The target was the carbon storage regulator of Pirellula sp. SH-Sr6A.

Target sequence: MQDFQSPQHGGGVMLSLRRRVGQSIILVADEIRINLRLICRNGDEVLLQVSAVDDSAAGDGEIAAVVKRVRKESFLLKIGKIDVTIWVVNFNDQGVLLSFDAPPEVVIYRREITRSVAAGGSNGSSS

Starting nanobody, numbered sequentially along the chain: QVQLQESGGGLVQAGGSLRLSCAASGNTRGIKDYGWYRQAPGKEREFVAAILVGNVKVYADSVKGRFTISRDNAKNTVYLQMNSLKPEDTAVYYCASDAGKYWGQGTQVTVSS

In silico complex, binder last:
Amino acid sequence: MQDFQSPQHGGGVMLSLRRRVGQSIILVADEIRINLRLICRNGDEVLLQVSAVDDSAAGDGEIAAVVKRVRKESFLLKIGKIDVTIWVVNFNDQGVLLSFDAPPEVVIYRREITRSVAAGGSNGSSS
Amino acid sequence: QVQLQESGGGLVQAGGSLRLSCAASGNTRGIKDYGWYRQAPGKEREFVAAILVGNVKVYADSVKGRFTISRDNAKNTVYLQMNSLKPEDTAVYYCASDAGKYWGQGTQVTVSS
Repeated sequence: MQDFQSPQHGGGVMLSLRRRVGQSIILVADEIRINLRLICRNGDEVLLQVSAVDDSAAGDGEIAAVVKRVRKESFLLKIGKIDVTIWVVNFNDQGVLLSFDAPPEVVIYRREITRSVAAGGSNGSSS
Repeated sequence: QVQLQESGGGLVQAGGSLRLSCAASGNTRGIKDYGWYRQAPGKEREFVAAILVGNVKVYADSVKGRFTISRDNAKNTVYLQMNSLKPEDTAVYYCASDAGKYWGQGTQVTVSS
């Protein structure tokens, strides 16, 4: 019984998601779609790639932020007037735990789970 | 080919400000992002800030609240406004585009205590 489930509705509660190398998280706010991809980890370091998701190509225009910490480190993503703080919480054998401090209008989900409705709670079809 | 040229570095007292510029030339139509990186002597190059499609901005912990990235597409120029500078900000600052495919030559920033 290893199902970790957090509420996936915005606002009030920090969302935490664990990702392995090569996996992505999508953030959507103000008509902008951000792809946050875990590129590599080396000891206590992670390399995260942040890009705007473009219809033409994945990985296009990506910027890598290097975080050399086990926990409590963050970086700031600004989307217009919206601030999202992304924390690197911990690392284990199943990946890197990331936490998101974001206002409720920011939709955050694992890339492999397509979110098609702003209301949340719906698991998207496979993609 | 794209060429990137940084300018605006120099010597400044702690607490001061500098504005770096990065002028892009060549075939710039396809550039979708710009970033600033820095490297202090004896250290690895580290991420500072980036500006992406849709005017999305990313900042490292160490510079958030003090540095602001912006761009002027008409001039093919990206800026890094650096306020409240600290001696720890001393480094060569590099402009990069297309996720590090193109790099400038760097500009020295020295912050004295």

All structures and binding outcomes described here came from computation, and none was measured.

The first trial, D33Q+L52K, was predicted to bind far more weakly than the parent sequence (the best design so far, here the starting nanobody). The binder's Asp33 in CDR1 had rested against target Ile63, and its Leu52 in CDR2 against target Val50 and Ser51. The variant could not be placed reliably. A charge beside Val50 may have been costly, although the two mutations were not separated.

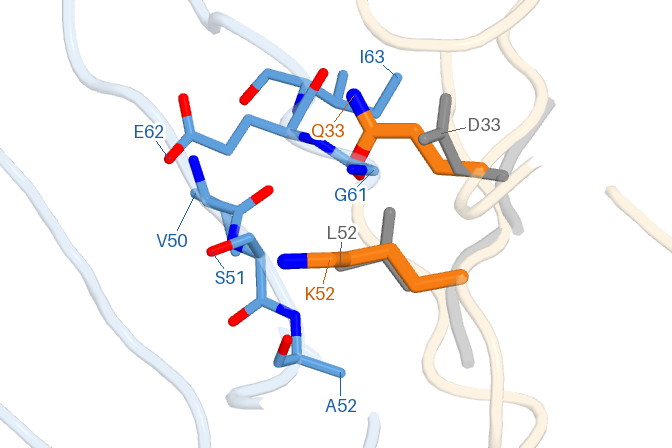
L52K and D33Q laid onto the parent's pose near target Val50, Ser51 and Ile63, with old side chains gray, new ones orange and target residues blue. In every panel, a dashed line is a polar contact in that particular model; the text follows the consensus of the predictions, so the two can differ.

Carrying L52I, the binder was expected to attach about as firmly as before, and the parent sequence was retained. Isoleucine kept the contacts with target Val50 and Ser51 and added Ala52 and Ala64, while binder Val53 lost its contact with Ala52. The site appeared to accept either aliphatic isomer.

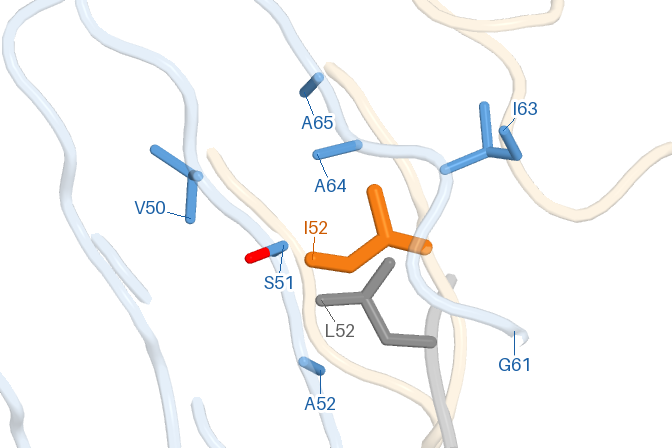
L52I beside target Val50, Ser51, Ala52 and Ala64.

The modelled effect of L52W was strongly detrimental. Tryptophan reached target Ile34, Ala52 and Ala64 as well as Val50 and Ser51. Binder Asn55 gained a backbone hydrogen bond with target Gly80, and binder Val53 again parted from Ala52. These contacts did not explain the decline, though the indole may have been too bulky for a site that suited leucine.

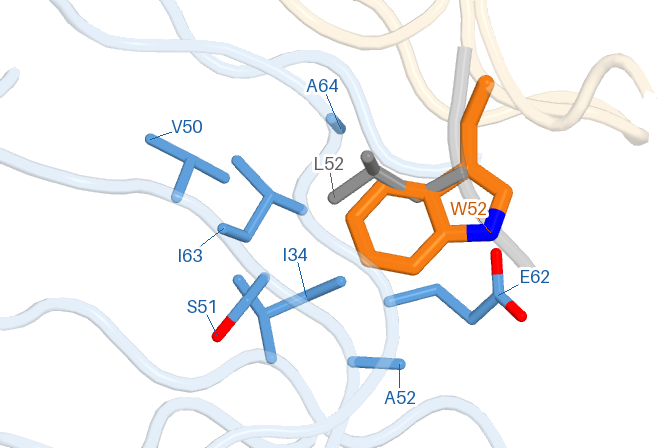
L52W among target Ile34, Val50, Ser51, Ala52 and Ala64.

G54R+Y59W, both in CDR2, neither helped nor hurt predicted binding, and the pair was not kept. Arginine lay against target Ile32, which glycine had only grazed. Tryptophan reproduced the tyrosine's backbone hydrogen bond with target Leu76 and its packing against Leu76 and Lys78, suggesting that either aromatic ring could cover this surface.

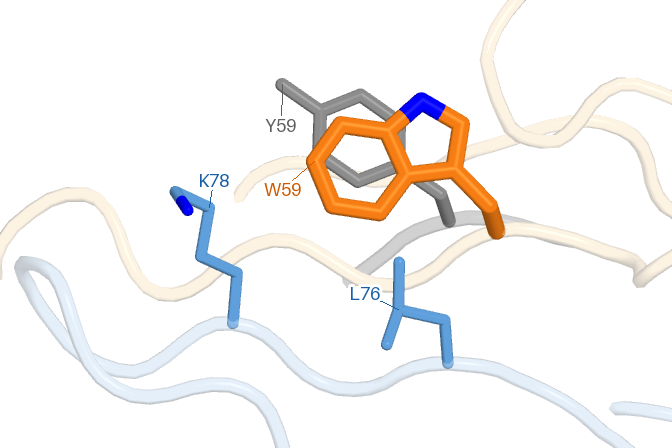
Y59W with target Leu76 and Lys78.

L52R+N55D brought a steep decline in computed affinity, and no dependable pose emerged. In the parent sequence, Asn55 had merely brushed target Lys78, whereas Leu52 sat against target Val50 and Ser51. As with lysine, a charge in place of this leucine was the likelier cause, but it was not tested alone.

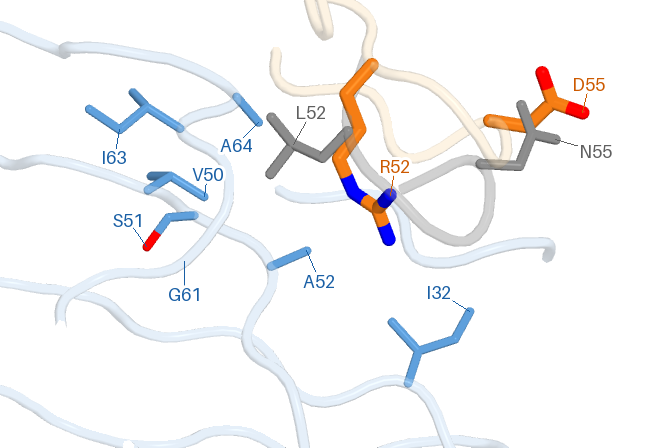
L52R and N55D, shown with target Ile32, Val50, Ser51 and Ala52.

With L52W+A99Y, the binder was predicted to attach much less firmly, and its position on the target was uncertain. Ala99, in CDR3, had made only slight contact with target Glu62 and Ile63. Because L52W had been very unfavorable by itself, the trial said little about tyrosine at position 99.

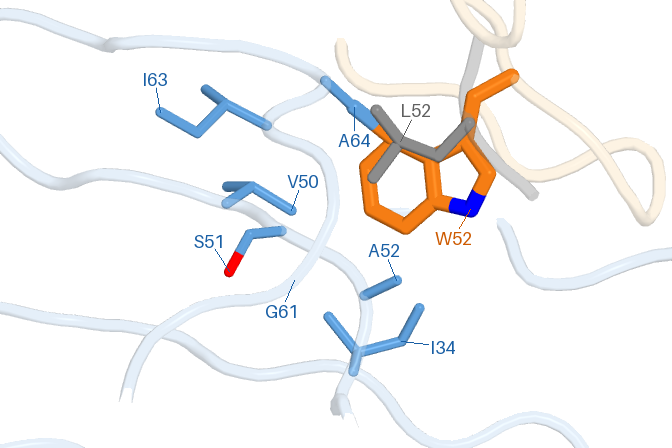
L52W near target Ile34, Val50, Ser51 and Ala64.

The effect of A50M+V58F on predicted binding was also severely detrimental. In CDR2, methionine reached target Ala64 and Ala65 where alanine had made no consistent contact, and phenylalanine exchanged the valine's contact with target Phe75 for Val50, Ala65 and Leu77. Binder Glu44 lost its salt bridge with target Lys68, and binder Leu52 withdrew from Ser51. Two larger side chains converging on Ala65 may have crowded the interface.

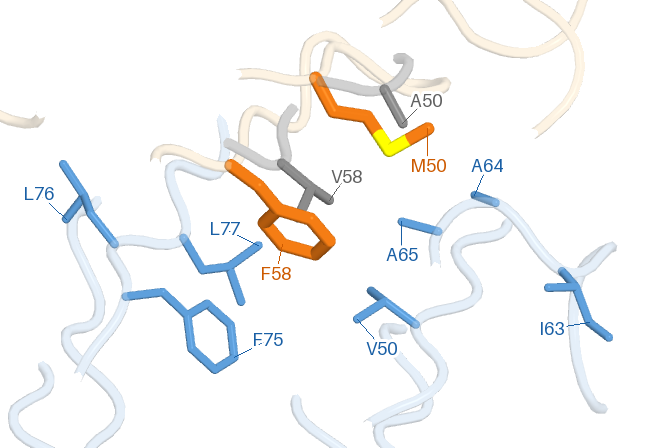
V58F and A50M facing target Val50, Ala64, Ala65, Phe75 and Leu77.

Y59R+A99G hurt modelled binding considerably. Arginine preserved the backbone hydrogen bond and packing with target Leu76 but not the contact with Lys78, and binder Asp61 no longer rested against target Ser74. Glycine at 99 only skimmed target Ile63 and Ala64. Replacing a ring with a positive charge near Lys78 could account for the loss, as could a more flexible CDR3.

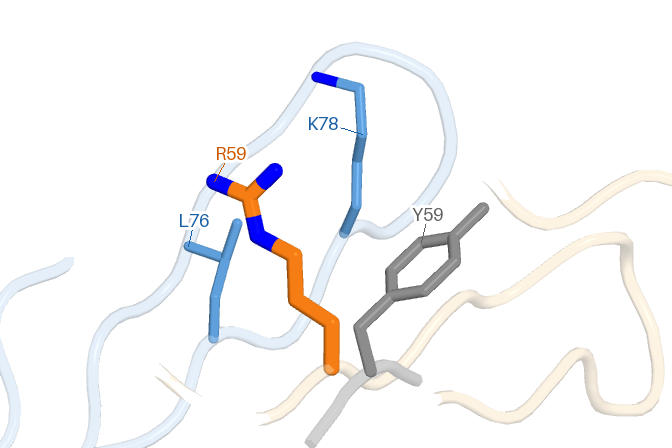
Y59R with target Leu76 and Lys78.

V53P+G100N improved computed affinity, and the variant became the parent sequence. Proline in CDR2 lay against target Ile63, whereas valine had contacted Ala52. Asparagine in CDR3 lightly touched target Val66, where glycine had had no regular partner, and binder Leu52 lost its contact with Ser51. Both mutations restrict backbone freedom and may have steadied their loops, but neither could be credited individually.

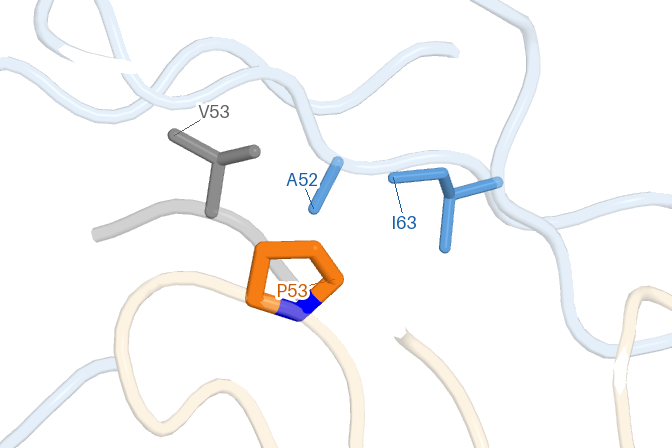
V53P beside target Ala52 and Ile63.

Carrying V56D+Y59W, the binder was expected to attach far less firmly, and no reliable complex was obtained. Val56 in CDR2 had nestled among target Ile34, Ala52 and Ile79, while Tyr59 had engaged target Leu76 and Lys78. Since Y59W had been tolerated alongside G54R, the probable cause was the carboxylate, which is costly to strip of water in a nonpolar site.

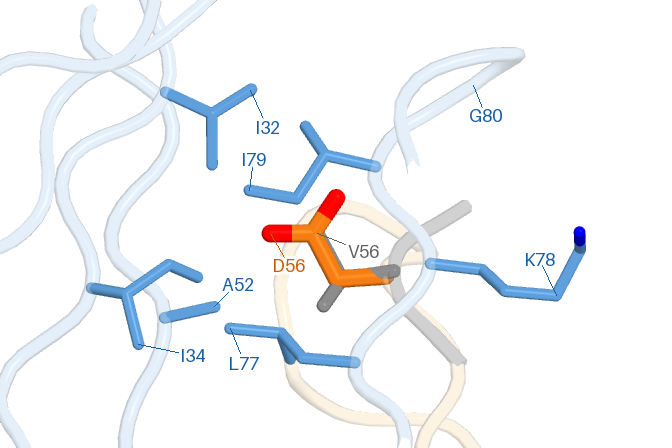
V56D laid onto the parent's pose, near target Ile34, Ala52 and Ile79.

The predicted effect of G54Y was favorable, and the mutation was carried forward. Glycine had scarcely reached target Ile32. Tyrosine spread across target Ile32, Ala52, Val53 and Asp54 and formed a hydrogen bond with the backbone of Asp54. This single mutation presumably helped by covering unused surface with a ring that also carried a polar group.

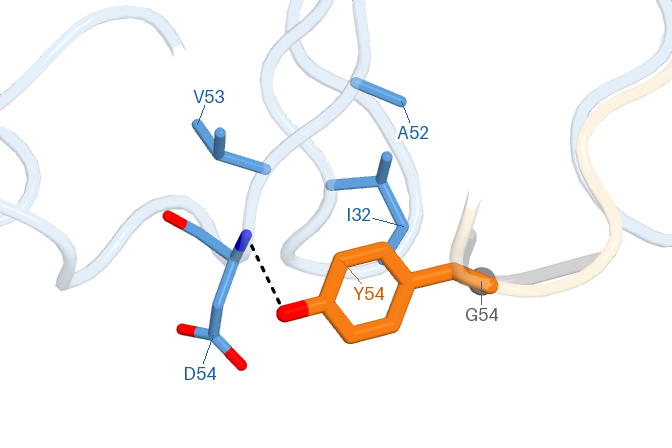
G54Y with target Ile32, Ala52, Val53 and Asp54.

N55D+V58I helped modelled binding, and both mutations entered the parent sequence. Aspartate, like asparagine, remained at the fringe of target Lys78. Isoleucine kept the valine's contact with target Phe75 and extended to Val50 and Val67, although the salt bridge between binder Glu44 and target Lys68 disappeared. The extra carbon plausibly filled a hydrophobic gap, but attraction between Asp55 and Lys78 could also have contributed.

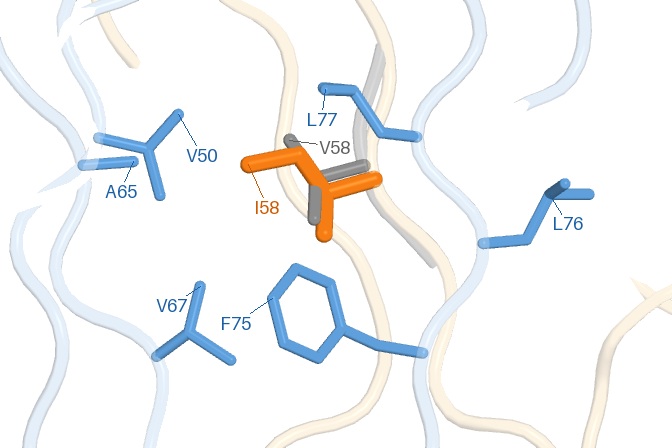
V58I among target Val50, Val67 and Phe75.

Y54K lowered predicted affinity relative to this parent sequence. Lysine retained the contact with target Ile32 and formed a salt bridge with Asp54, but gave up the ring's wider packing and its hydrogen bond. Binder Leu52 gained a contact with target Ala52, while binder Asp33 lost one with Ala64. An exposed ion pair apparently could not replace the tyrosine's coverage.

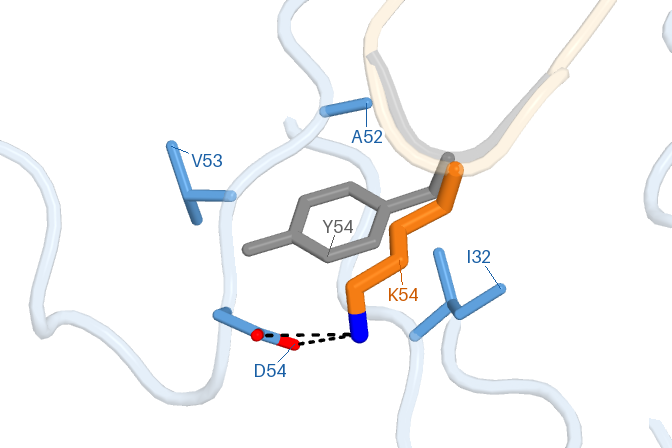
Y54K with target Ile32, Ala52, Val53 and Asp54.

With K32R+Y54K, the binder was likewise expected to hold less firmly. In CDR1, arginine leaned on target Ile63 just as lysine had. Lys54 contacted only target Ile32, this time without a salt bridge, and binder Leu52 again picked up Ala52. The decline was consistent with removal of the tyrosine, with no sign of compensation from Arg32.

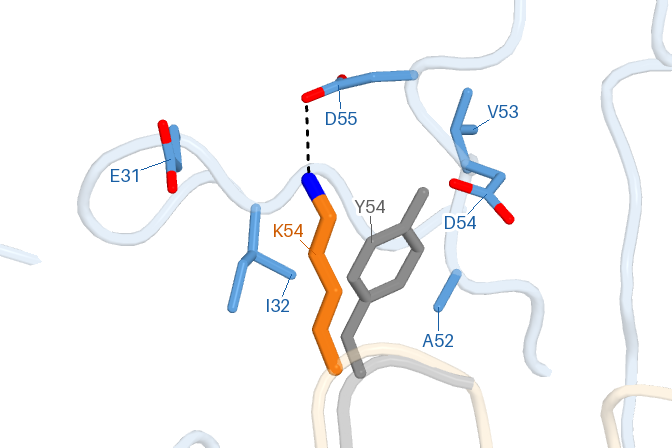
Y54K near target Glu31, Ile32, Asp54 and Asp55.

The computed effect of A50D+V56T was strongly detrimental. Binder Ala50 had grazed target Ala65, and Val56 had sat against target Ile34 and Ala52, but neither replacement found a stable partner. The binder shifted, breaking the contacts of its Lys32 and Asp33 with target Ile63 and Ala64, and the hydrogen bond from its Tyr37 to the backbone of target Val66. Two polar groups on this hydrophobic face probably disfavored the original pose.

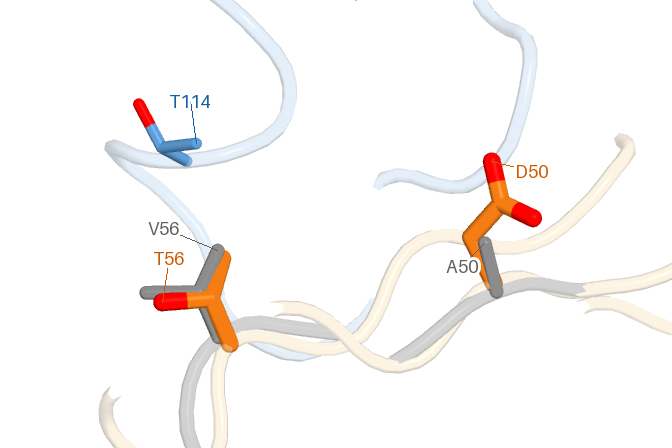
V56T and A50D, with the earlier binder laid onto the variant's pose and target Thr114 drawn.

P53G hurt predicted binding. The proline's contact with target Ile63 gave way to a glancing approach to Ala52, and binder Ala99 lost its backbone hydrogen bond with target Ala64. This single mutation supported a role for proline, whose ring probably supplied both a nonpolar surface and a constraint on CDR2.

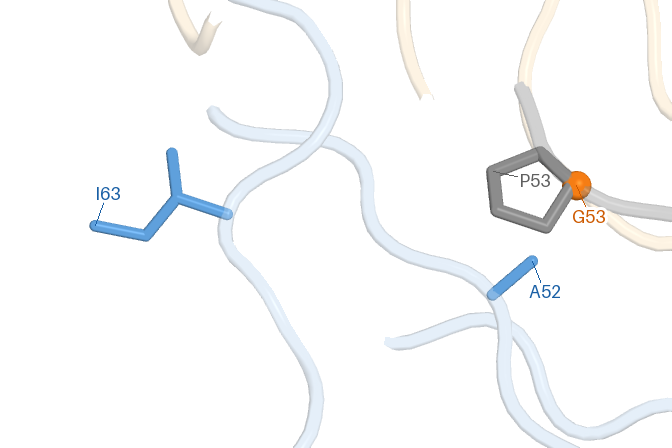
P53G beside target Ala52 and Ile63.

V56N produced a large fall in modelled affinity. Asparagine formed a hydrogen bond with the backbone of target Gly80 but abandoned the valine's contacts with Ile34 and Ala52. Because the amide is uncharged, the result suggested that polarity alone was enough to disturb this site.

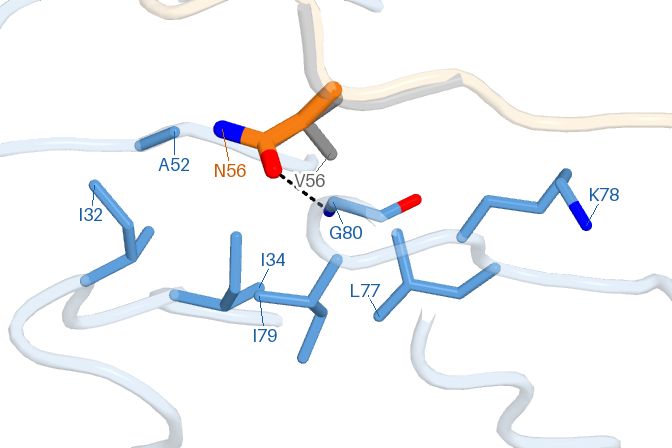
V56N near target Ile34, Ala52 and Gly80.

Carrying Y54W+V56T, the binder was predicted to attach less firmly. Tryptophan covered target Ile32, Val53 and Asp54 but lacked the tyrosine's hydrogen bond and its contact with Ala52. Threonine, similar to valine in shape but more polar, kept target Ala52 and lost Ile34. Binder Asp55 gained a backbone hydrogen bond with target Gly80. Either mutation could have caused the decline.

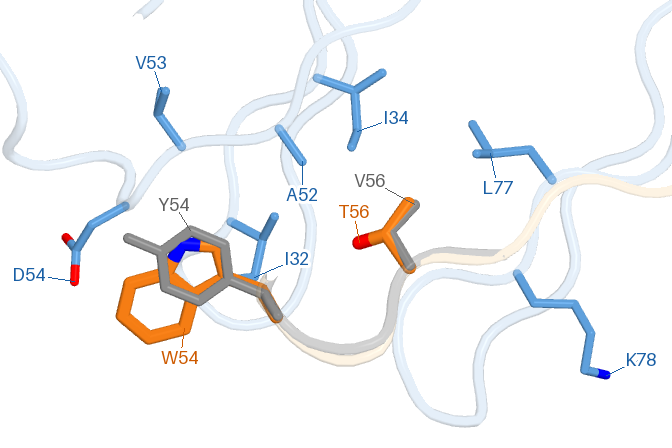
Y54W and V56T with target Ile32, Ile34, Ala52, Val53 and Asp54.

The effect of Y54R+A99N on computed binding was detrimental. Arginine contacted target Ile32 and paired with Asp54, much as lysine had, while asparagine lost the backbone hydrogen bond with target Ala64 and only skirted Ala64 through Val66. Binder Glu44 regained its salt bridge with Lys68 and Leu52 reached Ala52, but binder Asp33 and Ile58 parted from target Ala64 and Val67, respectively. The added ion pairs seemingly did not offset these losses.

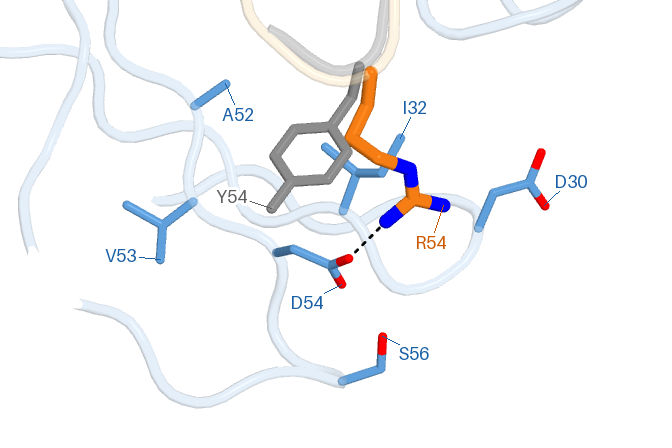
Y54R near target Asp30, Ile32, Ala52 and Asp54.

The best design was therefore that of the twelfth trial, carrying V53P+G54Y+N55D+V58I+G100N. It was predicted to bind far better than the starting nanobody, with a confidently modelled interface.

Final sequence: QVQLQESGGGLVQAGGSLRLSCAASGNTRGIKDYGWYRQAPGKEREFVAAILPYDVKIYADSVKGRFTISRDNAKNTVYLQMNSLKPEDTAVYYCASDANKYWGQGTQVTVSS

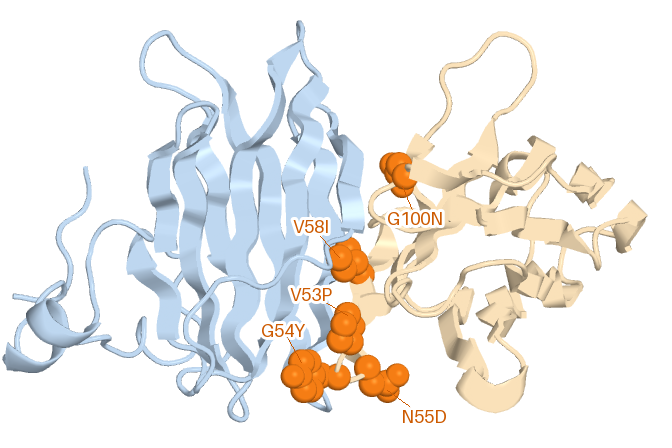
The whole final complex, with the target pale blue, the binder pale orange and side chains that differ from the start shown as orange spheres.

Overall, the predictions favored a binder whose CDR2 presented closely fitting, mostly nonpolar side chains to the target's strands. They favored leucine or isoleucine at position 52 beside target Val50, proline at 53 against Ile63, and tyrosine at 54 across the surface formed by Ile32 and Ala52 through Asp54. Valine was preferred at 56, facing target Ile34 and Ala52, and the best design had isoleucine at 58, among Val50, Val67 and Phe75. An aromatic ring at 59 and a small residue at 50 were also consistent with the results. Backbone hydrogen bonds from binder Lys57, Tyr59, Asp61 and Ala99 to target Lys78, Leu76, Ser74 and Ala64, respectively, framed this core, supported by the framework residues Tyr37, Arg45 and Phe47 along target Val66 through Lys68.

The predictions argued against tryptophan at 52, polar residues at 56, glycine at 53 and trading Tyr54 for a salt bridge. Charge at 50, 52 or 59, and enlarging 50 and 58 together, also appeared unfavorable, although that evidence came only from paired mutations. Additional contacts did not by themselves improve predicted binding, which seemed to depend more on matching the size and polarity of each site.